Side-chain preferences of a nanobody against bacterial 5-hydroxyisourate hydrolase

The surface that the nanobody covers on bacterial 5-hydroxyisourate hydrolase is made of several strands and their adjoining loops. The strands present leucines among histidines and serines, while the loops contribute exposed backbone, a valine and, near the end of the chain, a tyrosine. All structures described here are computed, and every change in binding is likewise a prediction, not a measurement.

Target sequence: MTHLTTHVLDSVCGEPAAGIAVTLAAAATPLAHGATDSDGRLALGPDRLEPGEYSLTFRTGDYFAARGTASFHPSVTVTFTVDDSGRHLHVPLLLSPFAYSTYRGS

Starting nanobody sequence: EVQLVESGGGVVQPGGSLRLSCAASGFTGLVIVMYWYRQAAGIERELIAYIILDGYKEYVDSVKGRFTISRDNSENTMYLQMNSLRAEDTGLYYCARLTITLDDDGYDEKVYKHWGQGTLVTVSS

Predicted structure:
Amino acid sequence: MTHLTTHVLDSVCGEPAAGIAVTLAAAATPLAHGATDSDGRLALGPDRLEPGEYSLTFRTGDYFAARGTASFHPSVTVTFTVDDSGRHLHVPLLLSPFAYSTYRGS
Amino acid sequence: EVQLVESGGGVVQPGGSLRLSCAASGFTGLVIVMYWYRQAAGIERELIAYIILDGYKEYVDSVKGRFTISRDNSENTMYLQMNSLRAEDTGLYYCARLTITLDDDGYDEKVYKHWGQGTLVTVSS
């Protein structure tokens, strides 16, 4: 059971954003890499993250470029804190060409 | 029962205005995107405007400057103000809503898209 999951939705069509490259890092050190699946989902990293500050970086510019859509952000980085509870973390991204949102799901 | 109900459609002359409403009831979870689509006879339904969770709005080029999407504070009602209407704006206008349910520790975030039944807008001289 992976500690960290994400879900990327393309707000333009209301569909999952598949194939987005995502990197998990602690400070400047990359820990894991992956890409969102056909449902726009990705489980990334180990079963347990040590407490601390982490980031997810989404290569969103490449996603829009492949679709011929002009966009503003070449990538999106969301920072978050892992506490000592061991609780699963879900860090979602709602993606538009010139905007994005994140929200706490759990 | 989850419902989206459009209203405000009608017959209007070119250059006129209409205000469409989309009332939602029975929804649970978090509303993340609200949409307006339109469908002309014999053509595939097209997205014309949307508003996302934080209030960011987008429009297709053909309606920019003429149409305005908005929502009330409760997010139970969404609006489309349509100004400077043209014959090519004639069609069925649908609202749609993208929601998620927050259950489990986020492993099974479920995404739903719901549609209204449509309201007819006819622009003719």

Residues are numbered sequentially along each chain, not by an antibody scheme. In the starting model, all three complementarity-determining regions (CDRs) of the binder meet at target Tyr103. CDR1 and CDR2 also cover target Leu94 and part of the stretch from Ser11 to Gly14, and CDR3 reaches target His7 and His90. Each mutant is made from and compared with the working design, the best-ranked sequence up to that point, which at first is the starting nanobody.

1. Ile100Leu/Leu102Val is predicted to give a poorer binder than the working design. Beforehand, these CDR3 residues lie against the target's tail, Ile100 on target Tyr103 and Leu102 on target Gly105. Both replacements remain hydrophobic, but one moves a branch point and the other shortens the side chain. The mutant cannot be placed reliably on the target, so no new contacts explain the loss, and neither edit can be singled out.

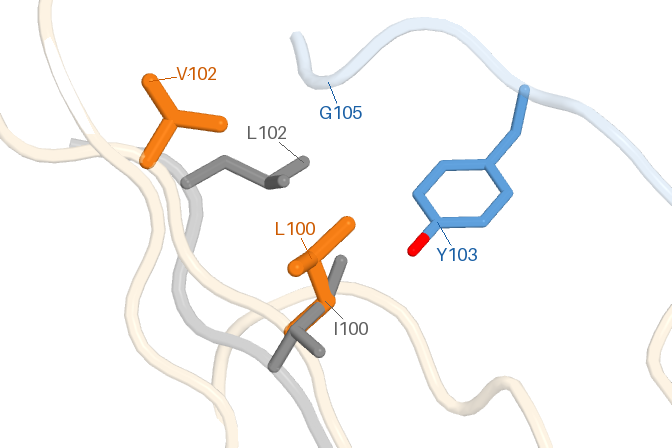
Binder edits Ile100Leu/Leu102Val beside target Tyr103 and Gly105, with old side chains in gray, new ones in orange and target residues in blue. These views use one predicted model apiece and draw its polar contacts as dashes; the text follows the consensus of the predictions, so the two can differ.

2. Applied to the working design, Glu109Ile/Val111Tyr is computed to disfavor binding. In CDR3, Glu109 hydrogen-bonds to target His7, His90 and Tyr103 and makes a backbone hydrogen bond with target Arg41, while Val111 rests on target Leu9. An isoleucine side chain cannot form hydrogen bonds, and tyrosine needs much more room than valine. Either could matter, but this is an inference, since the mutant has no dependable modelled position.

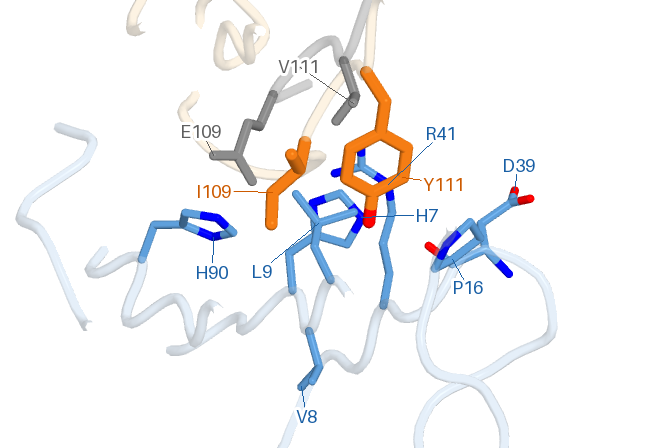
The Glu109Ile/Val111Tyr mutant laid onto the earlier design's pose, with target residues including His7, Leu9, Arg41 and His90.

3. For the Ile52Leu/Leu102Tyr mutant, we expect weaker binding than for the working design. Binder Ile52, in CDR2, originally contacts target Leu94, and binder Leu102 contacts target Gly105. The edits reshape the first side chain and give the second a hydroxyl-bearing ring. How this mutant would sit on the target is uncertain, and the cost may come from either edit or both.

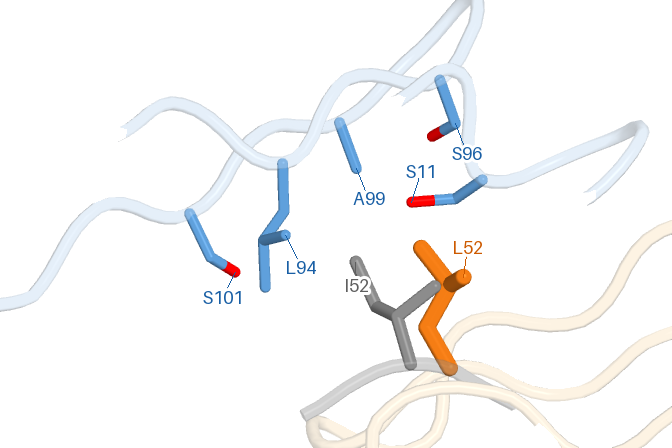
Binder edit Ile52Leu with target Ser11, Leu94, Ser96, Ala99 and Ser101.

4. The predicted effect of Ile32Trp on binding is detrimental. Ile32, in CDR1, lies against both Leu94 and Tyr103 of the target, and no trustworthy arrangement of the complex emerges once it becomes tryptophan. A plausible reading is that the large, rigid indole does not fit a space suited to an aliphatic side chain.

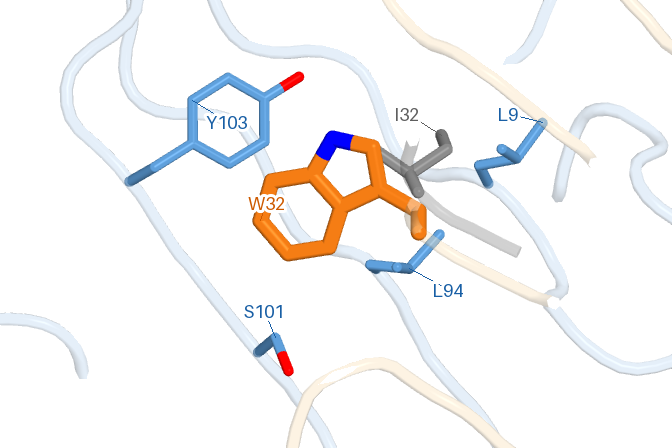
Binder edit Ile32Trp with target Leu9, Leu94, Ser101 and Tyr103.

5. The binding prediction for Glu109Gln is essentially no change. Glutamine keeps the hydrogen bonds to target His7 and His90, packs against both rings and retains the backbone bond with target Arg41, but it gives up the hydrogen bond to target Tyr103. The histidines therefore seem to accept a neutral amide about as readily as a carboxylate of the same reach. The edit is not kept, and the starting sequence remains the working design.

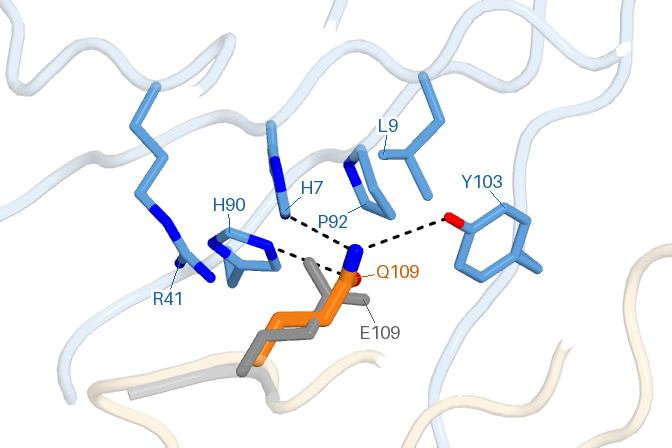
Binder edit Glu109Gln with target residues including His7, Arg41, His90 and Tyr103.

6. Ile32Leu/Leu102Phe is predicted to give a better binder than the working design. In CDR1, Leu32 stays on target Tyr103 but lacks the isoleucine's contact with target Leu94. In CDR3, Phe102 keeps the contact with target Gly105 and extends to target Tyr103. The aromatic ring may cover the target's tail more fully, and leucine may sit more comfortably beside the tyrosine, although this comparison cannot divide the credit. Both edits are carried forward.

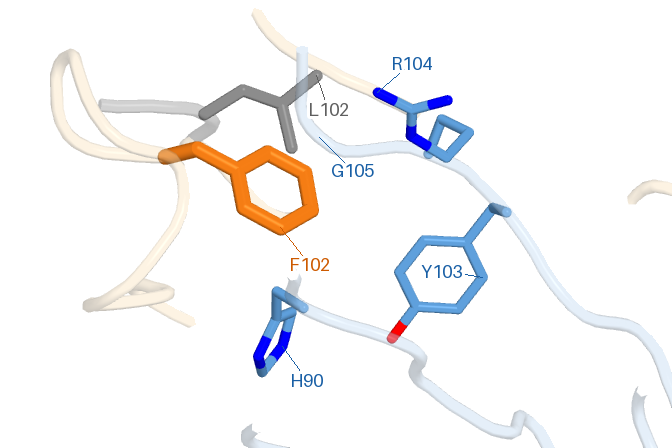
Binder edit Leu102Phe with target His90, Tyr103, Arg104 and Gly105.

7. Applied to the new working design, Tyr35Ala/Ile100Met is computed to disfavor binding strongly. Binder Tyr35, in CDR1, hydrogen-bonds to the backbone of target Ser11 and Gly14, which the methyl group of alanine cannot do. Methionine meanwhile puts a more flexible chain where binder Ile100 meets target Tyr103. Removal of the tyrosine's bonds is a plausible cause of the large loss, but the edits are not separated and the mutant's placement is unresolved.

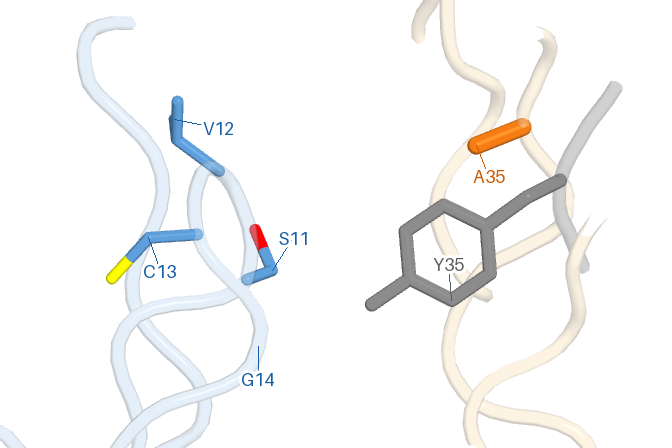
Binder edit Tyr35Ala with target Ser11, Val12, Cys13 and Gly14.

8. For the Asp54Tyr mutant, we expect binding on par with the working design's. In CDR2, Asp54 hydrogen-bonds to target Ser101, whereas tyrosine simply leans against that serine, and the neighbouring binder Leu53 loses its own contact with it. The new packing may roughly offset what is given up. The edit is not retained.

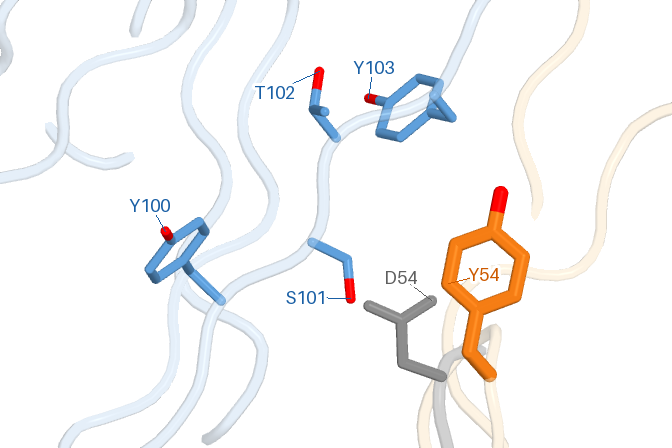
Binder edit Asp54Tyr with target Tyr100, Ser101, Thr102 and Tyr103.

9. The predicted effect of Asp54Asn on binding is favorable. Asparagine preserves the hydrogen bond to target Ser101 and adds one to the backbone of target Tyr100. It is close to aspartate in size, but its amide can donate hydrogen bonds as well as accept them. A short side chain with this ability probably suits the target strand better than either a carboxylate or a long aromatic group. Asn54 joins the working design.

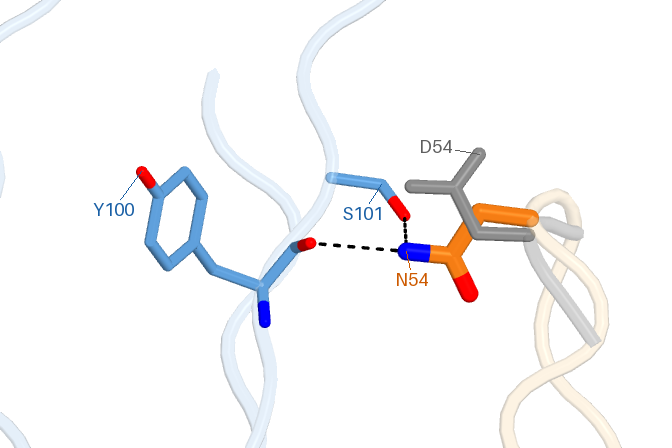
Binder edit Asp54Asn with target Tyr100 and Ser101.

10. The binding prediction for Leu53Ile/Ile100Val is a gain. In CDR2, Leu53 lies against target Ser101 and Tyr103, whereas Ile53 only grazes target Leu94 and Ser101. In CDR3, the smaller Val100 maintains the contact with target Tyr103. Binder Asn54 also loses its hydrogen bond to target Ser101. The contacts thus become sparser and do not explain the improvement, which cannot be assigned to either edit alone. Both are carried forward.

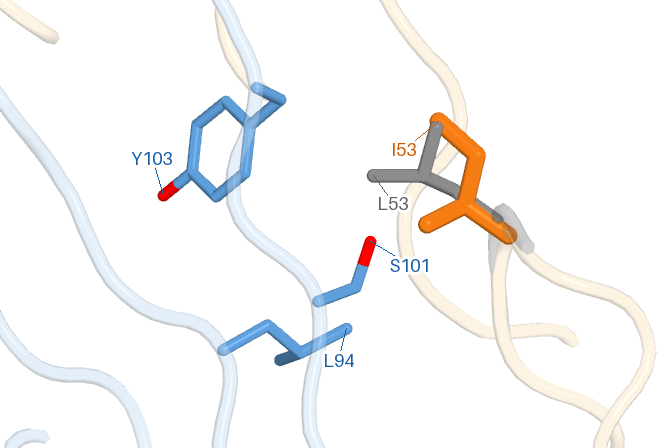
Binder edit Leu53Ile with target Leu94, Ser101 and Tyr103.

11. Val31Thr is predicted to give a binder on par with the working design. This CDR1 position makes no persistent contact with the target as either valine or threonine. Exchanging a methyl group for a hydroxyl presumably leaves the interface undisturbed, and the working design keeps its valine.

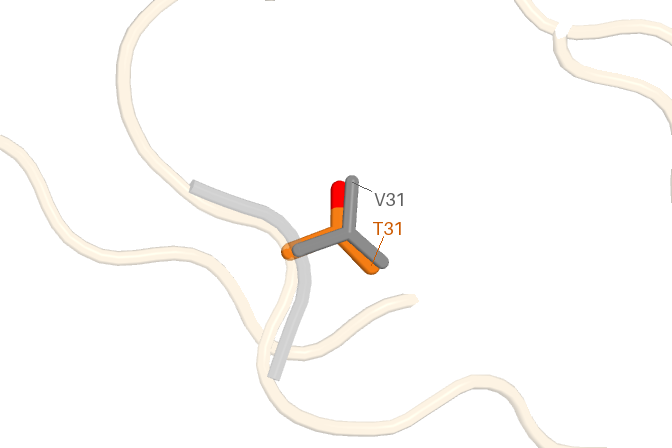
Binder edit Val31Thr, with no target residue near enough to be drawn.

12. Applied to the working design, Leu32Met is computed to disfavor binding. Methionine keeps leucine's contact with target Tyr103 and also reaches target Leu94, while binder Asn54 regains its hydrogen bond to target Ser101. These added contacts do not account for a loss. The cost of ordering a flexible side chain, or a less suitable shape, may outweigh them. Leucine stays.

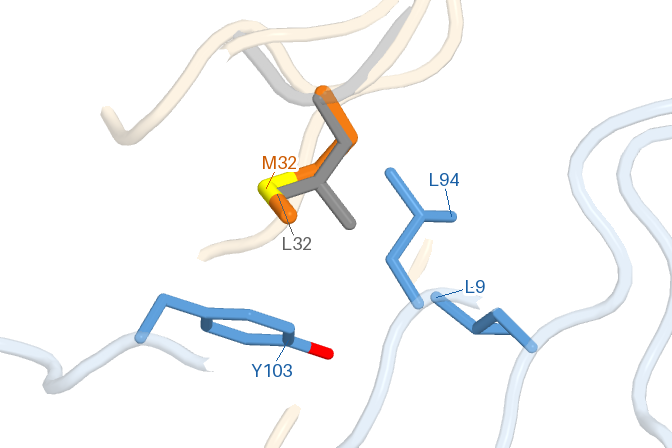
Binder edit Leu32Met with target Leu9, Leu94 and Tyr103.

13. For the Leu30Ile/Leu32Ile mutant, we expect weaker binding than for the working design. Both CDR1 leucines rest on target Tyr103. Binder Ile30 leaves that ring and only brushes target Arg104 and Gly105, while binder Ile32, a return to the starting residue, touches target Leu94 and Tyr103. Reduced cover of the tyrosine or branching nearer the backbone could be responsible, though the paired edits leave this open. Neither is kept.

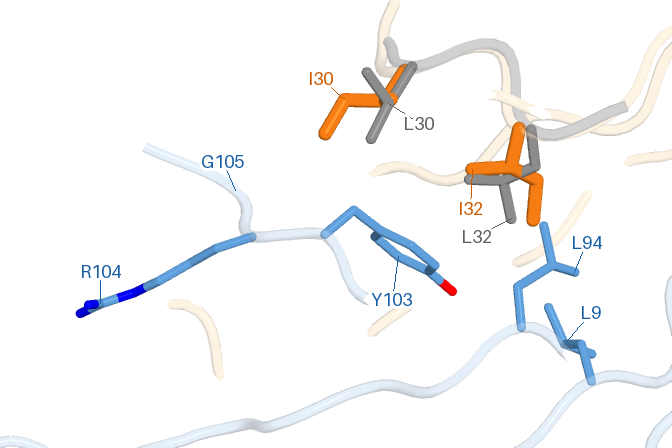
Binder edits Leu30Ile/Leu32Ile with target Leu9, Leu94, Tyr103, Arg104 and Gly105.

14. The predicted effect of Leu32Val on binding is detrimental. Valine still touches target Tyr103, but binder Glu109 no longer packs against that ring. Taken with the tryptophan, methionine and isoleucine mutants, this suggests that binder position 32 depends on leucine's particular length and branching, and that hydrophobicity alone is not enough. The working design is unchanged.

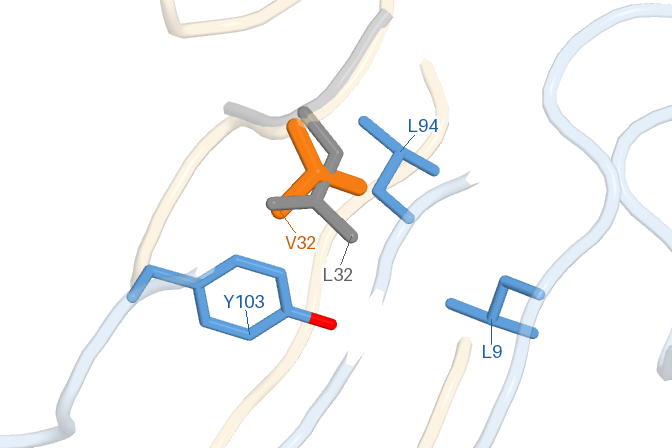
Binder edit Leu32Val with target Leu9, Leu94 and Tyr103.

15. The binding prediction for Tyr50Lys/Leu98Phe is a loss. In CDR2, Tyr50 covers target Val12 and hydrogen-bonds to target Ser96, and lysine trades these interactions for a hydrogen bond to target Ser11. In CDR3, phenylalanine keeps the contact of Leu98 with target Gly14 and adds target Leu9 and Glu15. Elsewhere, binder Asn54 recovers its bond to target Ser101, but binder Leu47, Ile52 and Tyr56 lose contact with target Val12, Leu94 and Phe98, respectively. Loosened packing around CDR2 may outweigh the additions, although either edit could cause it. Neither is carried forward.

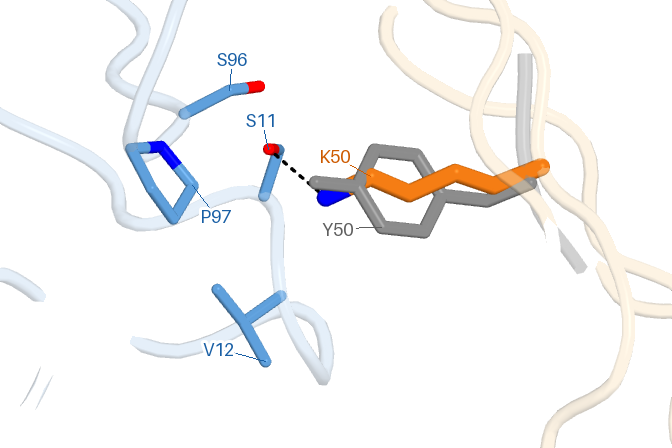
Binder edit Tyr50Lys with target Ser11, Val12, Ser96 and Pro97.

16. Tyr112Phe is predicted to give a binder comparable to the working design. Neither ring at this CDR3 position stays in contact with the target, so the hydroxyl appears to contribute little to the interface. The edit is not adopted.

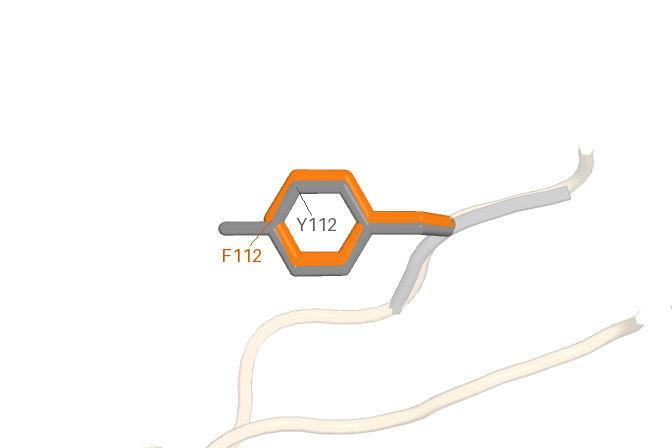
Binder edit Tyr112Phe, with no target residue close enough to be shown.

The best-ranked design of the series is mutant 10, which differs from the starting nanobody by Ile32Leu/Leu53Ile/Asp54Asn/Ile100Val/Leu102Phe. It is predicted to bind far better than the start, and its interface is modelled with confidence.

Final nanobody sequence: EVQLVESGGGVVQPGGSLRLSCAASGFTGLVLVMYWYRQAAGIERELIAYIIINGYKEYVDSVKGRFTISRDNSENTMYLQMNSLRAEDTGLYYCARLTVTFDDDGYDEKVYKHWGQGTLVTVSS

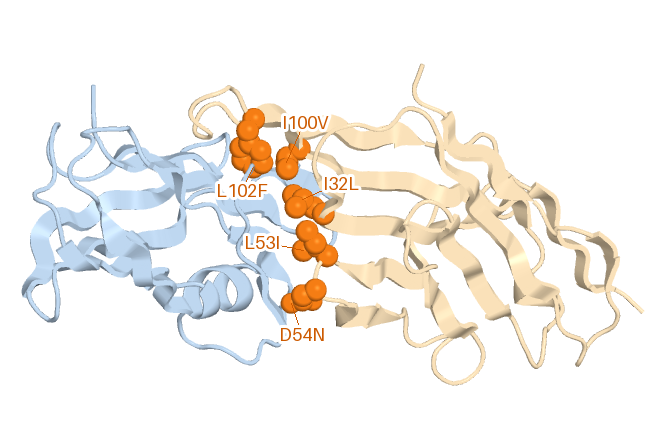
The whole final complex, with the target in pale blue, the binder in pale orange and the side chains that differ from the start as orange spheres.

Against this target, the predictions favor a binder that surrounds target Tyr103 with closely fitted hydrophobic side chains, here Leu30, Leu32, Val100 and Phe102, the last also covering target Arg104 and Gly105. The evidence is most direct for leucine at binder position 32. Binder Phe102, Val100 and the lightly engaged Ile53 are each supported only as part of a pair of edits.

Around this cluster, the predictions favor polar groups that reach the target's backbone and histidines. Binder position 54 does best with a short amide directed at the backbone of target Tyr100, and position 109 accepts glutamate or glutamine beside target His7 and His90. The best model also retains binder Tyr35 on the backbone of target Ser11 and Gly14, and binder Tyr50 on target Val12 and Ser96, whereas conservative edits at binder positions 31 and 112 make little predicted difference. The predictions argue against tryptophan, methionine or valine at position 32 and, less directly, against removing the hydrogen-bonding side chains at positions 35 and 109 or the tyrosine at position 50. They also caution against choosing a side chain merely because it touches more of the target.